How do you grip a surface that is part helix and part loop, where charged side chains, nonpolar patches and bare backbone lie side by side? That was the problem posed by this site on an AlpA family transcriptional regulator from Oxalobacteraceae. Our binder was a nanobody, with three variable loops, CDR1 to CDR3.

The target sequence: MNQPKKFLRLPAVIDIVGIQRTAIYERIKAGNFPKPISLGPRAVVWDSTEIASWQEDCIASARSPTPT

The starting nanobody: DVQLVESGGGLVNPGGSLRLSCAASGRTGILLLMGWFRQAPGKEREFVVAIRISGRTKDAVSLEGRFTISRDNAKNTVYLQINSLRPEDTAVYYCASVDNNRYNINYLPEDFAYWGQGTLVTVSS

Co-folded model of the target and the binder:
């Protein structure tokens, strides 16, 4: 049985990924971080599964052999 | 320089299957995202399927799950299994990859930095 998806607001995202607000938005601008979902004016959230997927890519990239 | 080399294309009967391979070589780390596009005569290149370094996949909804991608990170190679082939699957199939500093993409050709030369798949009618 799958757990329901979680919407995470920015403070929870910061706590999970260890990157502060300014760095998160700079990464979004550069295409290096999941984009938020707008639920309305001043109401943005992130899908927890997308945050987890981003972390998995980071871990896999850091632990992969260098082909050089 | 990253080089992508496809193989496995050919002529098949409708309902048949093919397995395509794409090997990445050159000075690169393990590629963050590798995938497949195809281009039929007179059409634009369209997204087929992709797989991330983590193993998570994305496929084009219109392909009805007939295309399965897998990846071998130790060989820096991806595989595309194409089942239940139809004449409309006739196309040149291109392997593609992103620059490793790009996470947020829309699976459009302009999002991909590296391309193979393509391998032709022909499904007889």
């Amino acid at each position: 049985m799958n757990q329901p998806k979680k919407f995470l607001r920015l403070p929870a995202v910061i706590d999970i990924v260890g990157i502060q607000r300014t760095a998160i938005y700079e990464r979004i601008k550069a295409g290096n971080f999941p984009k938020p979902i707008s639920l309305g004016p001043r109401a943005v959230v992130w899908d927890s599964t997308e945050i987890a997927s981003w972390q998995e890519d980071c871990i896999a990239s850091a632990r992969s052999p260098t082909p050089t | 320089d990253v080089q992508l080399v496809e193989s496995g294309g050919g002529l098949v009967n409708p309902g048949g299957s093919l397995r395509l391979s794409c090997a990445a070589s050159g000075r690169t780390g393990i590629l963050l995202l590798m995938g497949w596009f195809r281009q039929a005569p007179g059409k634009e290149r369209e997204f087929v399927v992709a797989i991330r370094i983590s193993g998570r996949t994305k496929d084009a909804v219109s392909l009805e799950g007939r295309f399965t991608i897998s990846r071998d990170n130790a060989k820096n190679t991806v595989y595309l299994q194409i089942n239940s082939l139809r004449p409309e699957d006739t196309a040149v199939y291109y392997c593609a990859s992103v620059d490793n500093n790009r996470y947020n993409i829309n699976y459009l050709p302009e999002d991909f930095a590296y391309w193979g030369q393509g391998t032709l798949v022909t499904v007889s009618s």

All structures and binding outcomes here were computed, not measured. Numbering runs sequentially along each chain, without an antibody scheme. Each step mutated the best nanobody so far, which I'll call the reference. The first reference had no reliable placement on the target.

## Step 1: CDR2 and CDR3

With Ser54Arg and Tyr103Gly, the predicted complex appeared less stable than the reference. Neither design could be placed with confidence, so no contacts explained the difference.

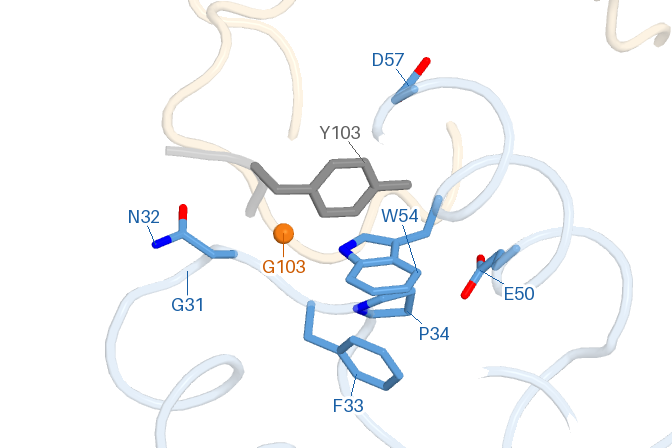
Tyr103Gly near target Gly31, Pro34 and Trp54, with the old side chain gray, the new residue orange and the target blue. Only one of the repeated predictions is pictured each time, with dashes for its possible hydrogen bonds; some don't hold up in repeat predictions, and the text doesn't count them.

## Step 2: CDR1

Next came Ile30Val and Leu32Arg, and predicted binding improved greatly. A defined complex emerged: Val30 rested against the target's Ser64 and Pro67, while Arg32 formed a salt bridge to target Asp57 and leaned on its Ser61. A positive charge plausibly suited this acidic helix, though neither mutation was tested alone. This became the reference.

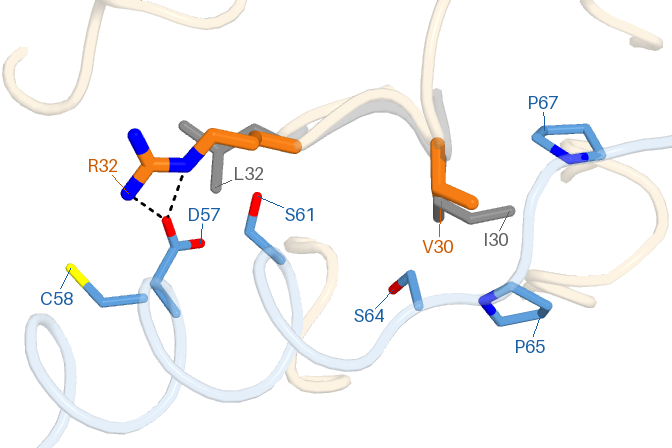
Ile30Val and Leu32Arg beside target Asp57, Ser61, Ser64 and Pro67.

## Step 3: Positions 54 and 101

Ser54Thr with Asn101Arg signalled a large loss of predicted affinity. Ser54 had sat against target Glu56, and Asn101 had made a backbone hydrogen bond to target Asn32. Either larger replacement may have crowded the interface, and no convincing complex remained.

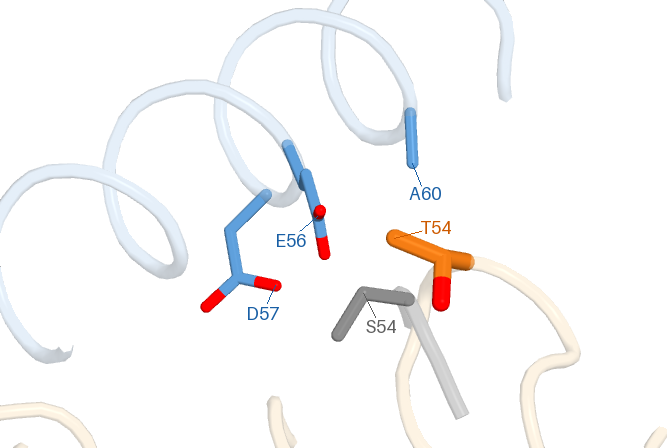
Ser54Thr near target Glu56, Asp57 and Ala60.

## Step 4: All three loops

Gly29Ala, Ile53Asn, Ser54Ile and Tyr103Glu made the nanobody bind far worse in the model, with no dependable placement. Ile53 had covered the target's Asp57, Ala60 and Ser61, and Tyr103 had lain across its Asn32, Pro34, Trp54 and Asp57. Trading both for polar groups probably sacrificed packing, but four mutations shared the blame.

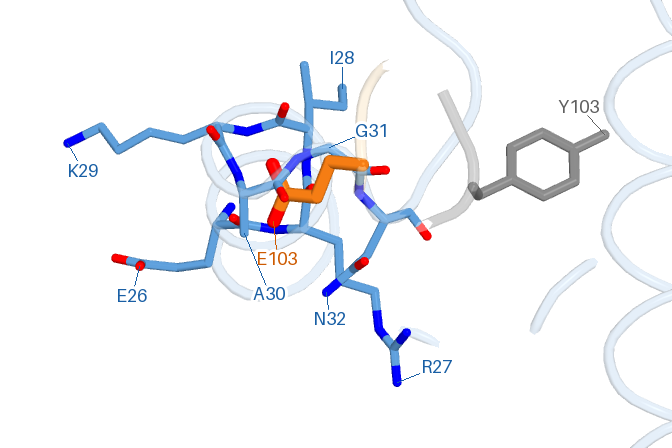
Tyr103Glu, laid onto the earlier pose, near target Ala30, Gly31 and Asn32.

## Step 5: Three leucine or serine swaps and a ring

With Val30Leu, Ile53Leu, Asn101Ser and Tyr103Trp applied, predicted binding was reduced. Leu30 only grazed target Ser64, Leu53 lost target Asp57, and Ser101 lacked the hydrogen bond to target Asn32. Trp103 kept the aromatic packing and the backbone pairing with target Gly31, but lost tyrosine's hydrogen bond to the backbone of target Trp54.

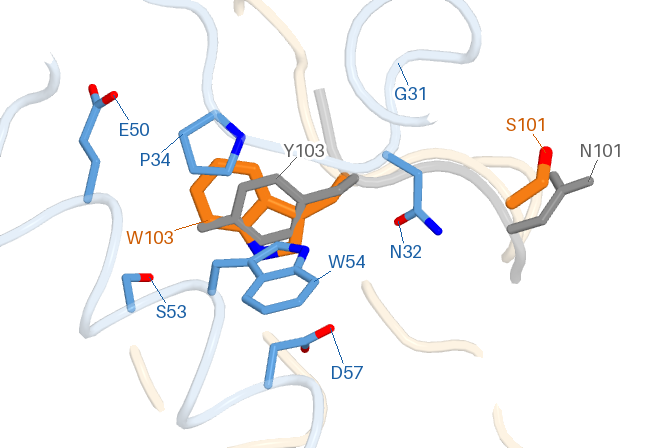
Tyr103Trp and Asn101Ser beside target Gly31, Asn32, Pro34 and Trp54.

## Step 6: Moving an arginine and a tyrosine

Carrying Gly29Ala, Ser54Tyr, Arg56Tyr and Tyr103Arg, the modelled complex appeared far less stable, and its arrangement became uncertain. Arg56's hydrogen bond to target Ser53 was given up along with the ring at 103, so I couldn't single out a cause.

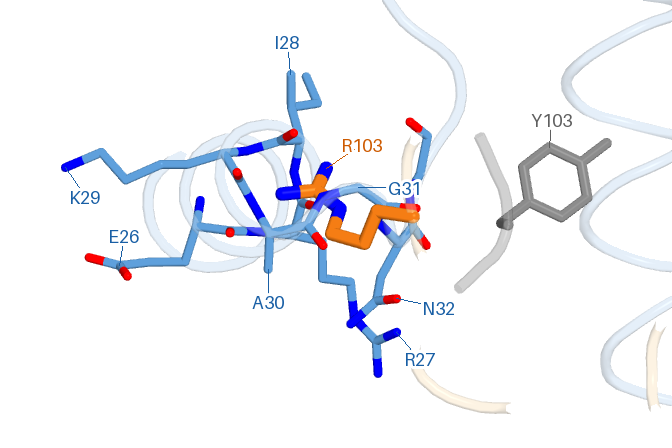
Tyr103Arg, laid onto the earlier pose, near target Gly31, Asn32 and Phe33.

## Step 7: Positions 53 and 101

For Ile53Leu and Asn101Ser by themselves, predicted binding deteriorated sharply. Their predecessors had touched the target's helix and its Asn32; now no reliable complex formed. The same pair had done less harm in step 5, so Leu30 or Trp103 may have partly compensated there.

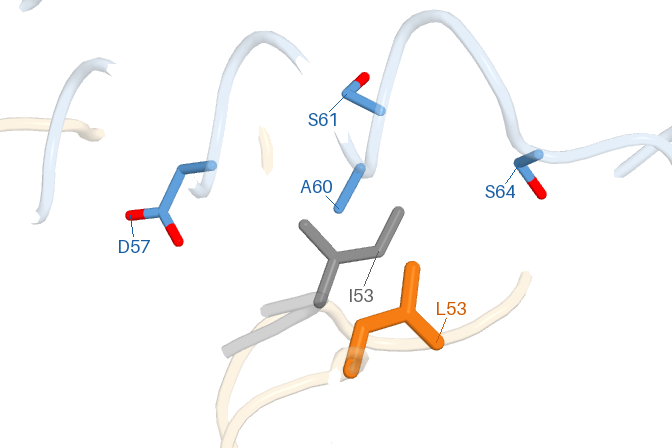
Ile53Leu beside target Asp57, Ala60 and Ser61.

## Step 8: Position 104

Asn104Glu left predicted affinity about where it was, and the reference stayed. Glutamate kept the backbone pairing with target Gly31 and the contact with target Lys35, while dropping a hydrogen bond to the backbone of target Phe33. Elsewhere, Arg32 lost its salt bridge as Arg52 and Ser54 engaged target Asp57, so gains and losses perhaps cancelled.

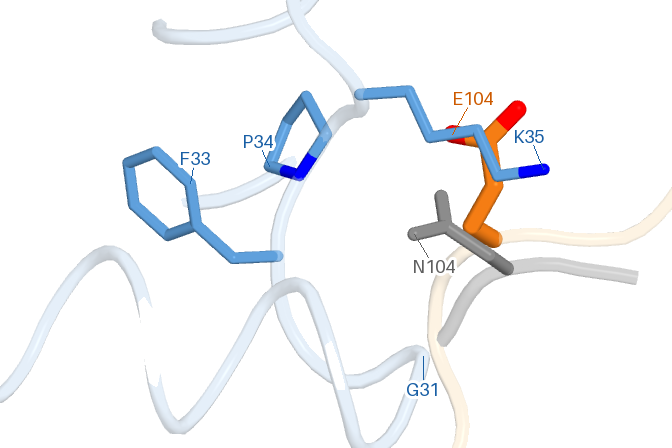
Asn104Glu beside target Gly31, Phe33 and Lys35.

## Step 9: Position 33

Leu33Ala made the nanobody bind better in the prediction, and it became the reference. Neither side chain steadily touched the target, so the effect was presumably indirect, perhaps letting the loops settle differently. Target Asp57 now took its salt bridge from Arg52 instead of Arg32, plus a hydrogen bond from Ser54. Val30 moved from target Pro67 to target Ser61. Step 8 had shown a partly similar shift without benefit, so contacts were an incomplete explanation.

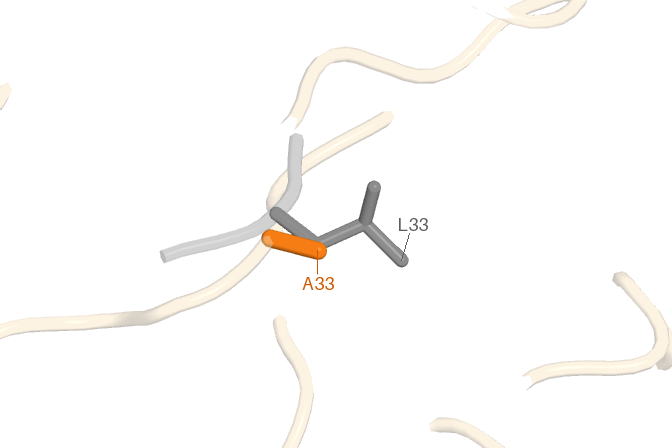
Leu33Ala, with no target residue close enough to be drawn.

## Step 10: Position 32 and late CDR3

With Arg32Gly, Pro109Glu, Glu110Ser and Ala113Asp, binding was predicted to weaken. Glycine could not replace arginine's packing against the target's Asp57 and Ser61, and Val30 also slipped off that serine. The other three positions had no lasting target contact, though they could have altered the shape of CDR3.

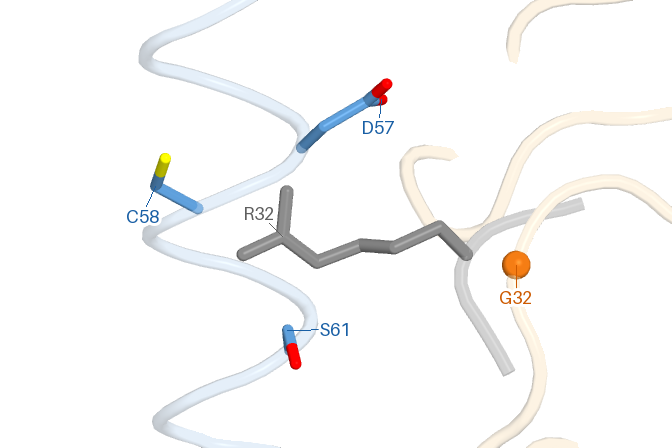
Arg32Gly near target Asp57, Cys58 and Ser61.

## Step 11: CDR1 and position 101

Carrying Thr28Val, Val30Asn, Arg32Tyr and Asn101Pro, the predicted complex appeared much less stable and could no longer be positioned reliably. Val30 and Arg32 had both rested on target Ser61, and Asn101 on target Asn32. Proline also constrains the backbone, so several causes were plausible.

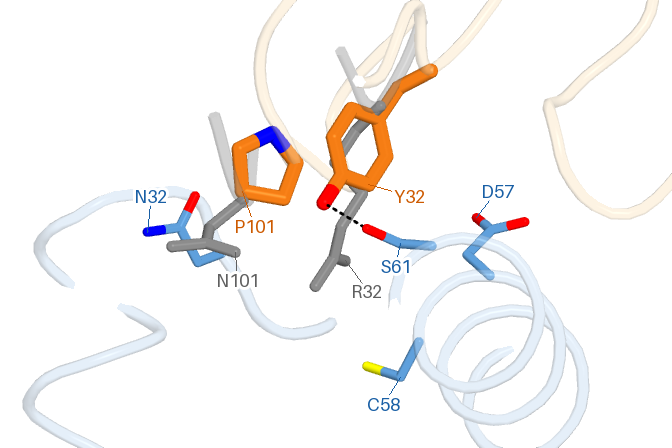
Arg32Tyr and Asn101Pro near target Asn32, Asp57 and Ser61.

## Step 12: Positions 32 and 103

After Arg32Asn and Tyr103Ala, predicted binding fell steeply, leaving no trustworthy complex. In the reference, Tyr103 spanned the target's Asn32, Phe33, Pro34 and Trp54 and hydrogen-bonded to its Glu50 and Ser53. A methyl group could do little of that. Since removing Arg32's side chain had been less damaging in step 10, I suspected the tyrosine mattered more.

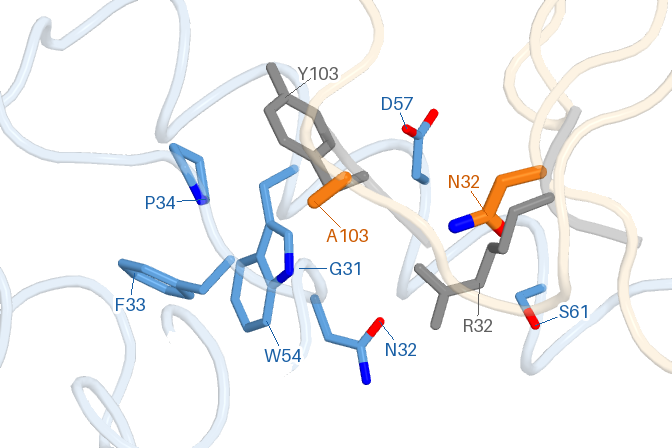
Tyr103Ala and Arg32Asn near target Pro34, Trp54, Asp57 and Ser61.

## Step 13: Position 52 and the CDR3 tip

Arg52Tyr, Asn101His, Arg102Ile and Tyr103Leu pointed to a large drop in predicted affinity, again without a settled placement. They removed the salt bridge to target Asp57 and changed three consecutive residues lying along the target's Gly31 loop. Either disruption might have been enough.

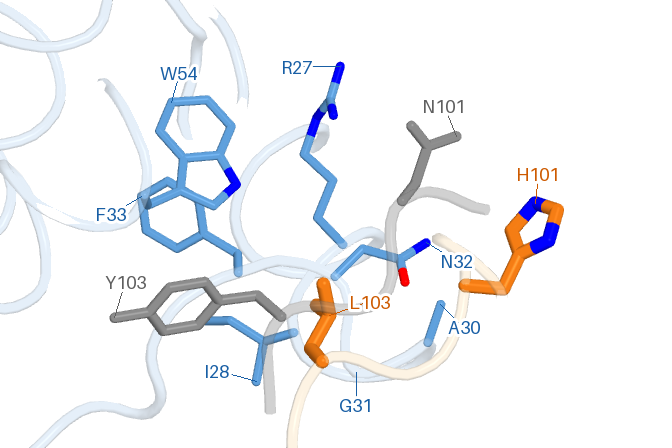
Tyr103Leu and Asn101His, laid onto the earlier pose, near target Gly31, Asn32 and Trp54.

## Step 14: CDR1 and position 58

Arg27Gly, Gly29Phe, Leu31Ile and Lys58His made the modelled nanobody bind far better, giving a new reference. Positions 27 and 31 had made no steady contact. Now Gly26 and Gly27 hydrogen-bonded, backbone to backbone, with target Pro67, and Ile31 packed against it. Val30 gained target Thr66 and Arg32 hydrogen-bonded to target Ser61, although Arg56 lost a salt bridge to target Glu50. Phe29 only brushed the target's tail, and His58 stayed clear. Glycine's flexibility may have let CDR1 meet that tail, but no mutation was isolated.

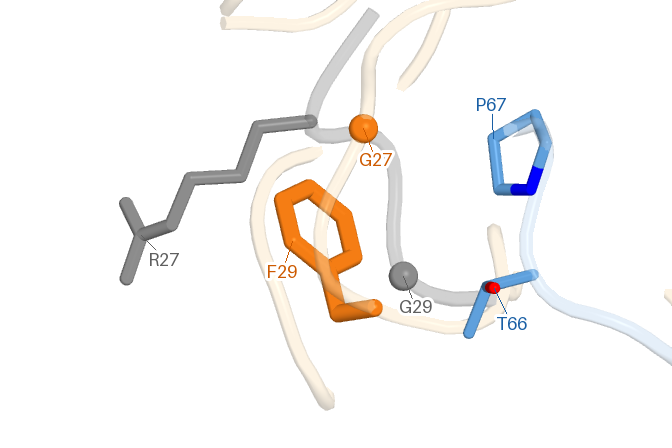
Arg27Gly and Gly29Phe beside target Thr66 and Pro67.

## Step 15: Position 52

With Arg52Ala alone, predicted binding was greatly reduced, and no credible complex remained. Arginine had both packed against target Asp57 and paired with its charge. Alanine offered neither the reach nor the charge, which suggested that this pairing anchored the interface.

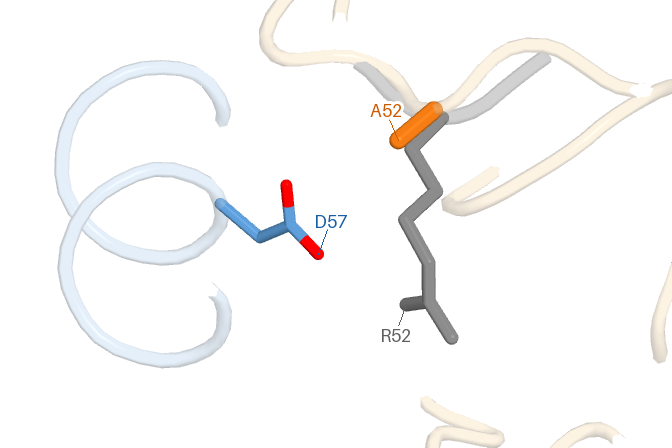
Arg52Ala near target Asp57.

## Step 16: Four polar replacements

Carrying Arg32Tyr, Ser54Asn, Tyr103Gln and Asn104Ser, the computed complex appeared far less stable and lost its defined arrangement. All four original residues had made hydrogen bonds, reaching the target's Ser61, Asp57, Glu50 and Phe33, respectively. Polarity alone apparently could not substitute for their geometry.

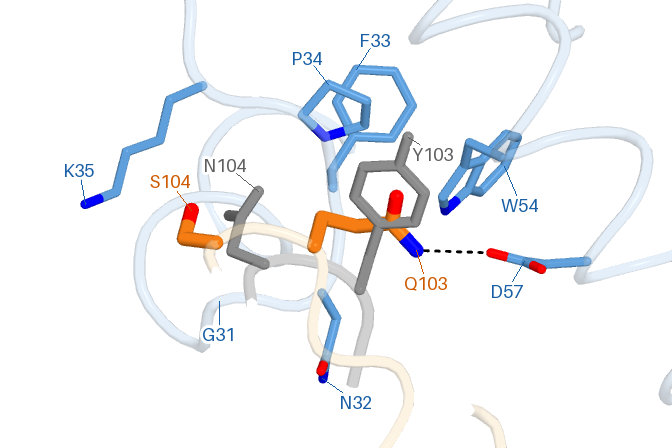
Tyr103Gln and Asn104Ser near target Gly31, Phe33, Lys35 and Trp54.

## Step 17: Positions 27 and 52

For Gly27Val and Arg52His, predicted binding deteriorated greatly, though a complex persisted. The backbone bonds from positions 26 and 27 to target Pro67 vanished, perhaps because valine restricted the loop. Histidine, shorter than arginine and mostly neutral, scarcely reached target Asp57. Either loss could have contributed.

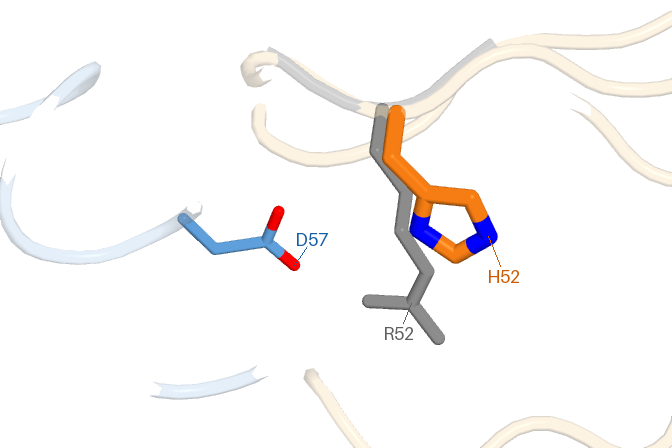
Arg52His near target Asp57.

## What the target asked for

The best design came from step 14 and was predicted to bind far better than the start. It carried Ile30Val and Leu32Arg, then Leu33Ala, then Arg27Gly, Gly29Phe, Leu31Ile and Lys58His.

Its sequence: DVQLVESGGGLVNPGGSLRLSCAASGGTFVIRAMGWFRQAPGKEREFVVAIRISGRTHDAVSLEGRFTISRDNAKNTVYLQINSLRPEDTAVYYCASVDNNRYNINYLPEDFAYWGQGTLVTVSS

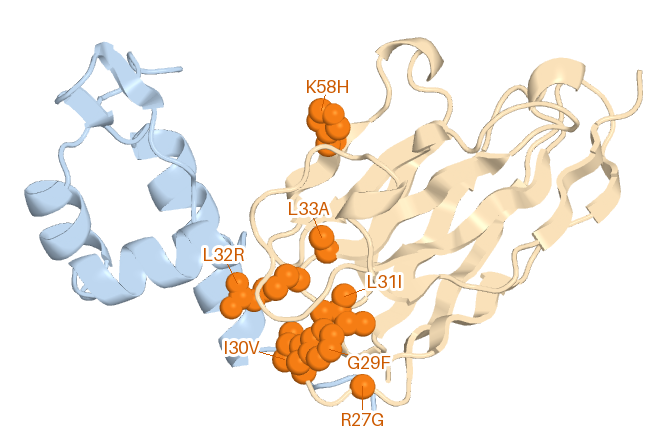
The whole final complex, with the target pale blue, the binder pale orange and side chains that differ from the start as orange spheres.

The predictions favored a grip in three places. On the target's acidic helix, they favored the long, positive Arg52 paired with target Asp57, the clearest single requirement. Around it sat a branched Ile53, a small hydrogen-bonding Ser54, and Arg32 and Arg56 reaching the target's Ser61 and Glu56, respectively.

At the target's Gly31 loop, they favored an aromatic ring at binder position 103, ideally tyrosine with its hydroxyl, flanked by Asn101, Arg102 and Asn104. Position 104 also tolerated glutamate.

Along the target's tail, they favored a flexible Gly27 and nonpolar Val30 and Ile31, with framework Asn76 bonding to the tail's backbone. Away from direct contact, alanine was preferred to leucine at binder position 33.

The predictions argued against shortening Arg52. Removing the ring at 103, enlarging Ser54 or replacing Ile53 or Asn101 also looked unwise, though those mutations were only ever tested in combination.